# An antibody Fv against a Phascolarctobacterium proteasome assembly chaperone 4 family protein

The target is a proteasome assembly chaperone 4 family protein from Phascolarctobacterium, possibly a single domain of it, and the binder is an antibody Fv. All structures and binding outcomes here are computed, and none has been measured.

Target sequence: MKSFVLASGELPYMISAYIILCGDDMIIVISGGEKEHVGAVALGSPRPSLENSKNISSNASLLCLLGHKDDILAREAALRLSRKYNKNVVVTVGIHIDRATGDDLKEVEKNFHVILNMIEDMMVAI

Starting design: VH: QVQLVQSGAEVKKPGASVKVSCKASGYNFTLYPIHWVRQAPGQRPEWMGWIIPSEGLAKYSQKFQDRVNLTRDTSASTVFMELINLRFEDTAIYYCIRAGYDAPWGQGTLVTVSS VL: EIVLTQSPLSLPVTLGQPASISCRSSQDLDDDYGYTYLNWFQQRPGQSPRRLIYKASDRDSGVPDRFSGSGSGTDFTLRISRVEAEDIGVYYCMQDLNMQLTFGQGTRLEIK

This is the structural model for those sequences.
Amino acid sequence: MKSFVLASGELPYMISAYIILCGDDMIIVISGGEKEHVGAVALGSPRPSLENSKNISSNASLLCLLGHKDDILAREAALRLSRKYNKNVVVTVGIHIDRATGDDLKEVEKNFHVILNMIEDMMVAI
Amino acid sequence: QVQLVQSGAEVKKPGASVKVSCKASGYNFTLYPIHWVRQAPGQRPEWMGWIIPSEGLAKYSQKFQDRVNLTRDTSASTVFMELINLRFEDTAIYYCIRAGYDAPWGQGTLVTVSS
Amino acid sequence: EIVLTQSPLSLPVTLGQPASISCRSSQDLDDDYGYTYLNWFQQRPGQSPRRLIYKASDRDSGVPDRFSGSGSGTDFTLRISRVEAEDIGVYYCMQDLNMQLTFGQGTRLEIK
Repeated sequence: MKSFVLASGELPYMISAYIILCGDDMIIVISGGEKEHVGAVALGSPRPSLENSKNISSNASLLCLLGHKDDILAREAALRLSRKYNKNVVVTVGIHIDRATGDDLKEVEKNFHVILNMIEDMMVAI
Repeated sequence: QVQLVQSGAEVKKPGASVKVSCKASGYNFTLYPIHWVRQAPGQRPEWMGWIIPSEGLAKYSQKFQDRVNLTRDTSASTVFMELINLRFEDTAIYYCIRAGYDAPWGQGTLVTVSS
Repeated sequence: EIVLTQSPLSLPVTLGQPASISCRSSQDLDDDYGYTYLNWFQQRPGQSPRRLIYKASDRDSGVPDRFSGSGSGTDFTLRISRVEAEDIGVYYCMQDLNMQLTFGQGTRLEIK
């Protein structure tokens, strides 16, 4: 199995991703903030689009632990990547910033989307 | 504090090769991809490629893919850009850039190709 | 490849007056979440490029508030509300929608 590490931003807003290619499937750990943990897990599953059966859409199954923002981000990544690659994708997200403000959440969200773009760009080179 | 410190200016003849280094400090080197970009005199900056230090995977611009090689030495926290078969039009300032939202730049390395 | 086209390429301006620079992208730079992957850089004579604006409209740290960015999709504008002498240089738009970075041709700002 091949694995890769990617990151964007500076502490405390840094987002990192550890990507494992598991056959045709992907397992991705996204962490950020001050301490590594798992707040949510999402499994993205591709399916034919209801609007046009030749296009790929996706569904997500979600397991939430403590982080309310973590579950939204995990679901987003799992849906986006499973749809794009027509593959099963497992994403765990754990992002924690003590006493996070609205501005803190904006910075995290910026880096999170940058990380997803980086993953996609990496996949083009494989 | 994040720094990308590049090797010094070089003067080369056509047909030669150049290898520019970029030493990273102030962060975990293996976490972030590194871009290479060059800027010829009076021209816009031009993307050459990126490298993922954790695995060594690189992607190159189609323009440069036959002549550029990106490598890294994780023990030295350093990436290298090698450009072969140099031409006069390769005269430029070469920059390493840490990828991601904050995107810090190295100070640049002037490579001059002259006979 | 995403192509960025700037206009004008040369912009003479009087100190204290506003300046406006356009950038057009060959592709939509918005994502599904309202994030826009368009940046503006300033390059003063003899210096490396410095980022002024990211996400089309957000000022980078330490950038004076006379610089503002606007636009979405394929059409973007950098505006300087009152040009100062230190603003002389070349301005580039740049896209980072993917990790294949591309820059506009540049707009040279000069004082009349």

Residues are numbered sequentially along each chain, not by an antibody scheme. Binder residues are labelled heavy or light, and all others belong to the target.

The starting design straddles the target's N-terminal strand and C-terminal helix. Heavy CDR-H1 and CDR-H2 follow the strand, with heavy Leu31 hydrogen-bonding backbone to backbone with Ala7. Heavy Pro33, Trp50, Ile52 and Leu57 cover a nonpolar surface formed by Phe4, Leu6, Met118, Met122 and Ala125. CDR-H3 meets the loop at Gly9 and Glu10, where heavy Arg98 forms a salt bridge. The light chain lies along the helix from Lys110 to Asp121. Each design is compared with the baseline, the best design up to that point.

1. Heavy D102R changes a CDR-H3 aspartate that rests against Gly9 and Glu10 and hydrogen-bonds to the Glu10 backbone, with the two acidic side chains close together. The mutation makes predicted binding much stronger, and this design becomes the baseline. The arginine only grazes Glu10, so the gain probably owes more to relieved repulsion than to a new ion pair. Adjustments elsewhere may contribute: light Lys55 gains a salt bridge with Glu107 and heavy Glu55 reaches Ser3, although heavy Tyr101 loses its hold on Ser8 and Lys110.

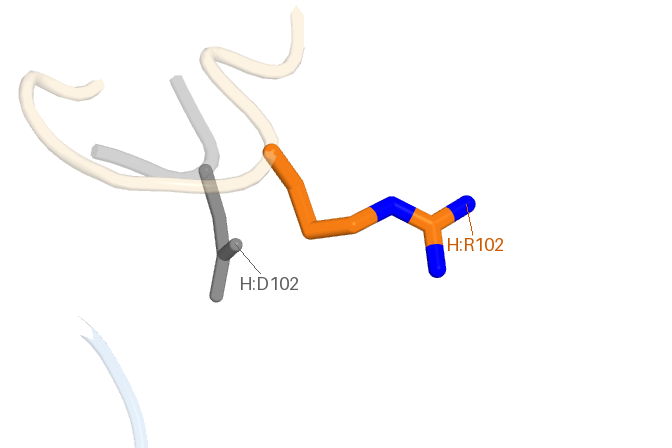
Heavy D102R, with the old binder laid onto the new pose, the old side chain gray and the new one orange; target residues, blue in the close-ups, are too distant to be drawn here. The close-ups each come from a single predicted structure, whose polar contacts are dashed; only those that persist from model to model count as bonds in the text.

2. Light L97K places a positive charge in CDR-L3, replacing a leucine with no consistent target contact. Taken on its own, it appears to disfavor predicted binding strongly, and it is dropped. The complex can no longer be modelled with confidence. Target contacts do not explain this, though the leucine may help to support its own loop.

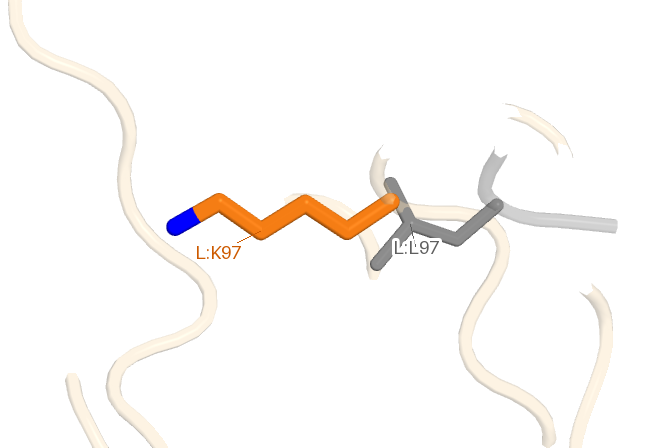
Light L97K, with no target residue near enough to be drawn.

3. Heavy L31E replaces the CDR-H1 leucine that pairs with the Ala7 backbone and leans on Met14. As far as predicted binding goes, the mutation is highly detrimental, and the leucine stays. No reliable pose emerges. Glutamate has the same backbone groups to offer, so the likely difficulty is its side chain, which would put a charge against a nonpolar patch.

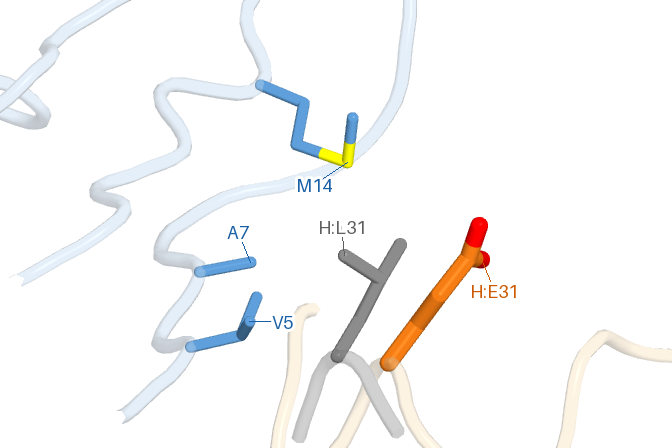
Heavy L31E laid onto the earlier design's pose, with target Val5, Ala7 and Met14.

4. Heavy T30L/light D32G alters a CDR-H1 threonine that just brushes Val5 and a CDR-L1 aspartate with no lasting target contact. Benchmarked against the baseline, the variant ranks higher for predicted binding, and both mutations are carried forward. Heavy Leu30 is no more engaged than the threonine, light Gly32 makes no steady contact, and light Tyr33 loses a hydrogen bond to Glu76. The contacts therefore leave the gain unexplained. Reduced negative charge or altered loop flexibility could matter, but neither mutation can be credited separately.

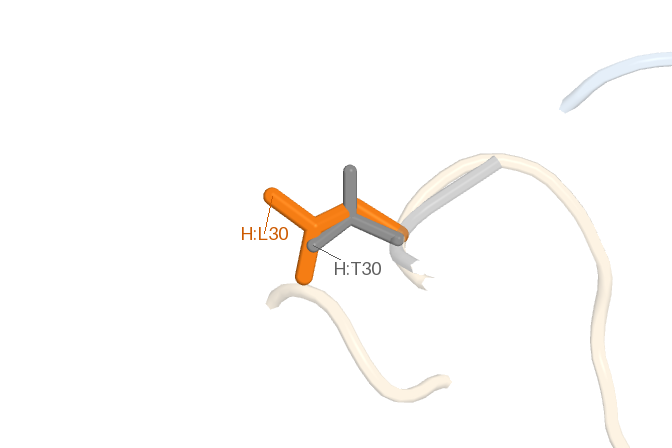
Heavy T30L, with no target residue within drawing range.

5. Heavy P33M/light G34W enlarges a proline seated on Leu6 and Met118 and a glycine that lies at the edge of Lys110. Judged against the baseline, the pair confers greatly diminished binding in the prediction and is discarded. The binder has no dependable placement. Both changes add bulk, and both replace residues with unusual backbone preferences, so either could crowd the interface or reshape a loop.

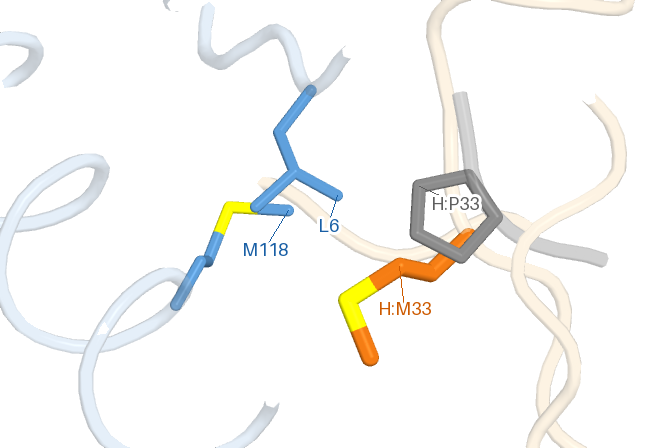
Heavy P33M, with target Leu6 and Met118.

6. Heavy L31M/L57T changes the leucine that contacts Ala7 and Met14, along with a CDR-H2 leucine that touches Phe4, Ala125 and Ile126. The pair makes predicted binding much weaker and is not kept. Heavy Met31 retains the backbone hydrogen bond and reaches Val5 and Ser16, but leaves Met14. Heavy Thr57 only skims Phe4 and Ala125, while heavy Ile52 gains contact with Phe4. Poorer coverage of nonpolar surface is a plausible cause, and it could arise at either site.

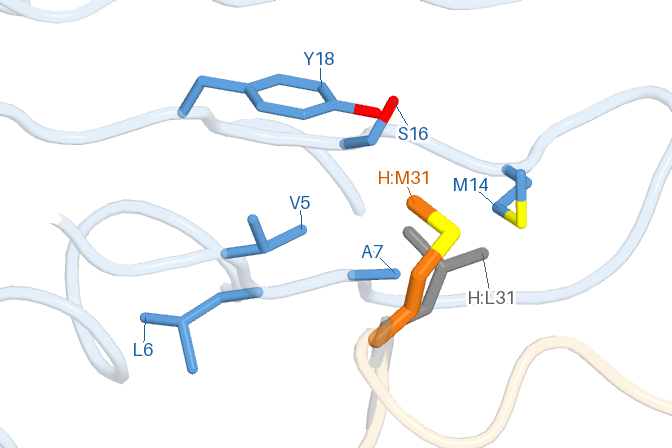
Heavy L31M, with target Val5, Leu6, Ala7, Met14, Ser16 and Tyr18.

7. Light Y37L replaces a CDR-L1 tyrosine that hydrogen-bonds to Asn117 on the helix. Taken on its own, the mutation appears to disfavor computed binding sharply, and the baseline stands. The resulting pose is too uncertain to read. Leucine is shorter and has no hydroxyl, which suggests that this position needs both the reach and the polar tip of tyrosine.

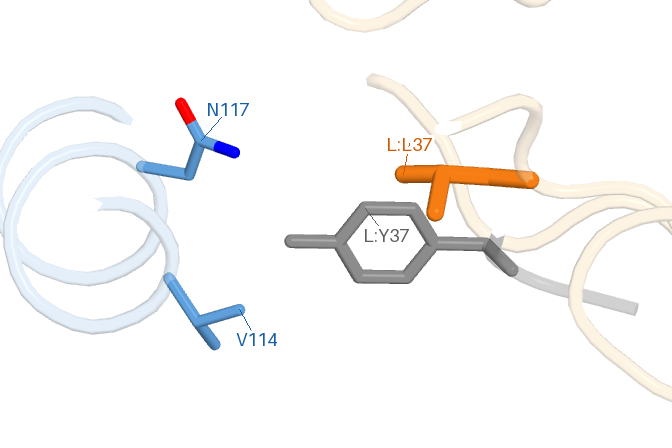
Light Y37L, with target Val114 and Asn117.

8. Heavy Y101D/light Y33E exchanges two tyrosines for acids. In the baseline, heavy Tyr101 lies against Gly9 and Glu10 and hydrogen-bonds to Glu107, while light Tyr33 rests on His113. For predicted binding to the target, the combination is severely detrimental, and it is set aside. Heavy Asp101 gains a salt bridge with Lys110 and a backbone hydrogen bond to Ser8, but sits close to Glu107. Light Glu33 keeps contact with His113 but approaches Glu76. Heavy Leu57 and Arg102 also lose contact with Ile126 and Glu10, respectively. Repulsion and lost aromatic surface probably outweigh the new bonds, in proportions this design cannot reveal.

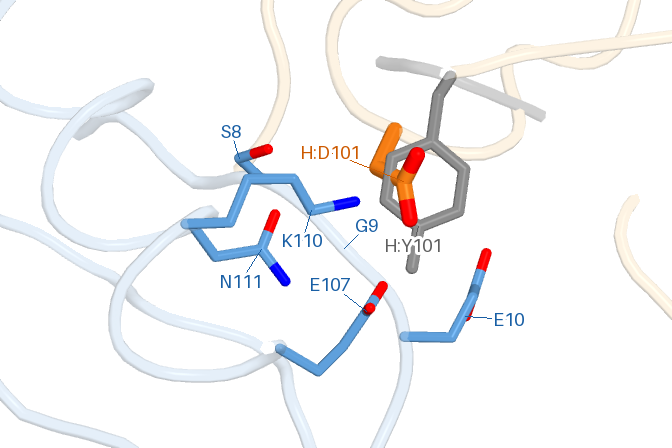
Heavy Y101D, with target Ser8, Gly9, Glu10, Glu107, Lys110 and Asn111.

9. Light Y33T puts a small, uncharged residue in place of the tyrosine on His113. Compared with the baseline, the variant ranks far lower for predicted binding and is rejected. No trustworthy complex is obtained. Because threonine brings no charge, the result points to the ring itself as useful, and its loss may also have contributed in design 8.

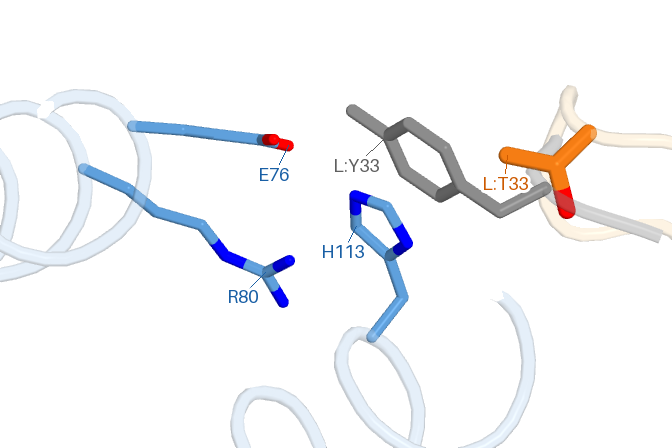
Light Y33T laid onto the earlier design's pose, with target Glu76, Arg80 and His113.

10. Light Y35D replaces the CDR-L1 tyrosine that now lies against Val114. Judged against the baseline, it confers markedly diminished predicted binding, so the tyrosine is retained. The model cannot settle on a pose. Although Lys110 is nearby, a short carboxylate is presumably a poor substitute for a ring covering a valine.

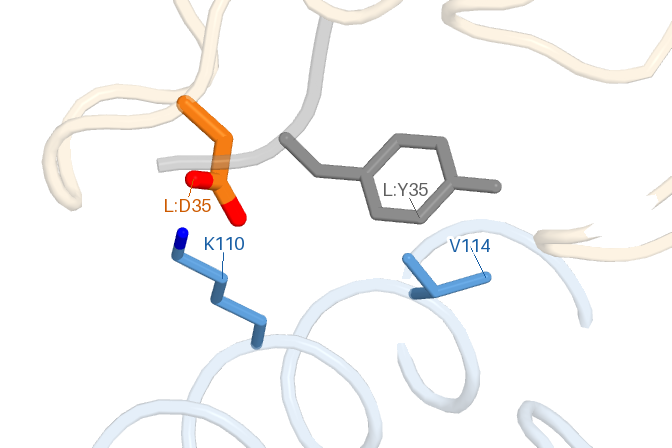
Light Y35D, with target Lys110 and Val114.

11. Light M99E changes a CDR-L3 methionine that nestles against Met118 and Asp121 and hydrogen-bonds to Asp121 through its backbone. The mutation is expected to make binding far weaker and is not adopted. The binder's position is again uncertain. Glutamate is of similar length, but would probably lose the nonpolar contact with Met118 while setting one acid beside another.

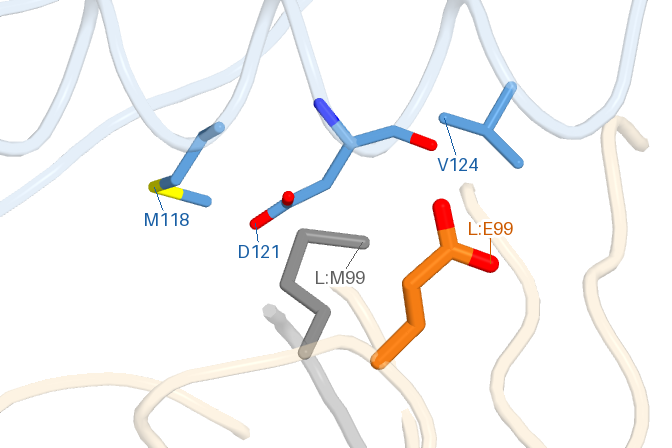
Light M99E laid onto the earlier design's pose, with target Met118, Asp121 and Val124.

12. Heavy Y101V/light Y37W replaces the tyrosines that hydrogen-bond to Glu107 and Asn117, respectively. Taken together, the mutations appear to disfavor predicted binding heavily, and neither is kept. Heavy Val101 makes only glancing contact with Gly9 and Glu10. Light Trp37 settles against Val114, which light Tyr35 no longer touches. Both hydrogen bonds disappear, and either loss could be responsible. The result is consistent with design 7 in suggesting that hydrophobic bulk cannot stand in for the light Tyr37 hydroxyl.

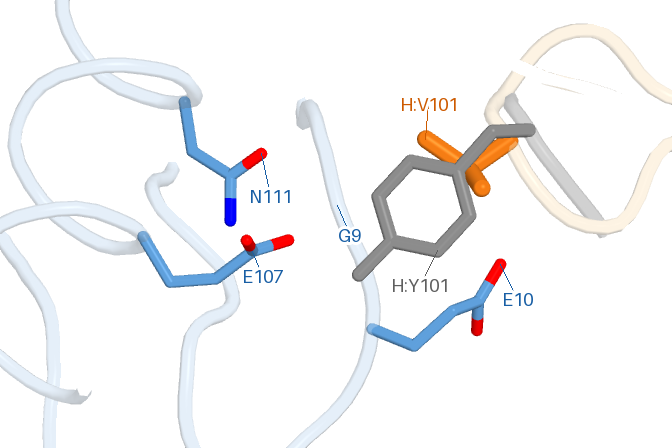
Heavy Y101V, with target Gly9, Glu10, Glu107 and Asn111.

13. Light N98D converts an amide to an acid at a CDR-L3 position that lightly touches Asp121. As far as modelled binding goes, the mutation is detrimental, though less so than the other losses, and the asparagine remains. The contact is still marginal. With shape almost unchanged, the likeliest cause is the added negative charge near Asp121.

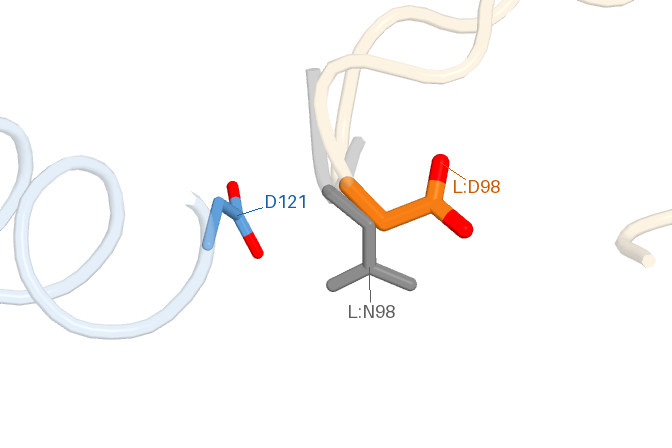
Light N98D, with target Asp121.

14. Heavy L31M/Y32N alters the leucine on Ala7 and Met14 and the adjacent tyrosine, which contacts Ala7 and hydrogen-bonds to the Gly9 backbone. Benchmarked against the baseline, the variant ranks much lower for predicted binding and is not carried forward. The pose shifts. Heavy Met31 touches Val5 and Ala7 without the backbone bond, while heavy Asn32 hydrogen-bonds to the backbones of Val5 and Ala7. Heavy Glu55 gains a hydrogen bond to the Ser3 backbone, and heavy Arg102 a salt bridge with Glu10. However, heavy Pro33, Trp50 and Ile52 come away from Met118, Met122 and Leu6, respectively. The new polar bonds seem not to repay that lost packing. L31M also features in design 6, but is never tested alone.

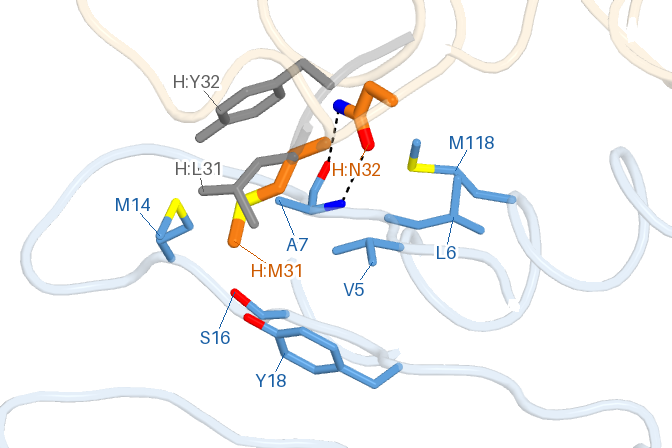
Heavy L31M/Y32N, with target Val5, Leu6, Ala7, Met14, Ser16, Tyr18 and Met118.

The best overall is design 4, which carries heavy T30L/D102R and light D32G. Its interface is modelled with confidence, and its predicted binding is far better than that of the starting design.

Final design: VH: QVQLVQSGAEVKKPGASVKVSCKASGYNFLLYPIHWVRQAPGQRPEWMGWIIPSEGLAKYSQKFQDRVNLTRDTSASTVFMELINLRFEDTAIYYCIRAGYRAPWGQGTLVTVSS VL: EIVLTQSPLSLPVTLGQPASISCRSSQDLDDGYGYTYLNWFQQRPGQSPRRLIYKASDRDSGVPDRFSGSGSGTDFTLRISRVEAEDIGVYYCMQDLNMQLTFGQGTRLEIK

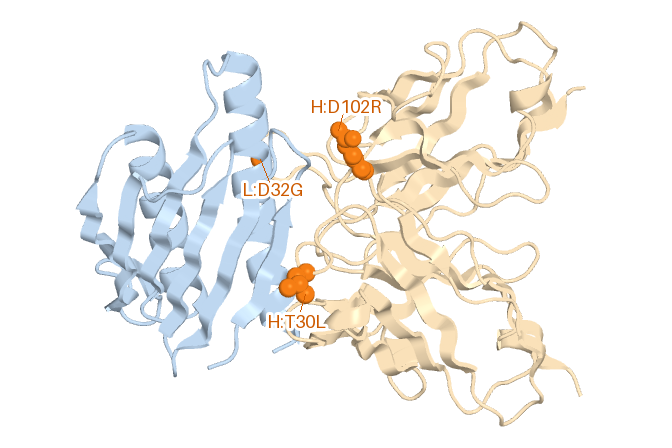
The whole final complex, with the target pale blue, the binder pale orange and the side chains that differ from the start as orange spheres.

Along the strand and the neighboring nonpolar surface, the predictions favor a close hydrophobic fit. Heavy Leu31 supplies backbone pairing with Ala7 and contact with Met14. Heavy Tyr32, Pro33, Trp50, Ile52 and Leu57 complete this face, although they are changed only in pairs or left untested. On the helix, the predictions favor aromatic rings at light 33 and 35, against His113 and Val114, a tyrosine hydroxyl at light 37 for Asn117, and methionine at light 99 against Met118. Heavy Tyr101, with its bond to Glu107, also seems worth keeping, on evidence from paired mutations.

Near Glu10, the predictions clearly prefer arginine to aspartate at heavy 102. They disfavor new acids beside Asp121, probably beside Glu76 and Glu107 as well, and wherever a nonpolar contact would be lost. They also argue against trading established packing for extra polar bonds, and against assuming that a residue without target contacts, such as light Leu97, is free to change.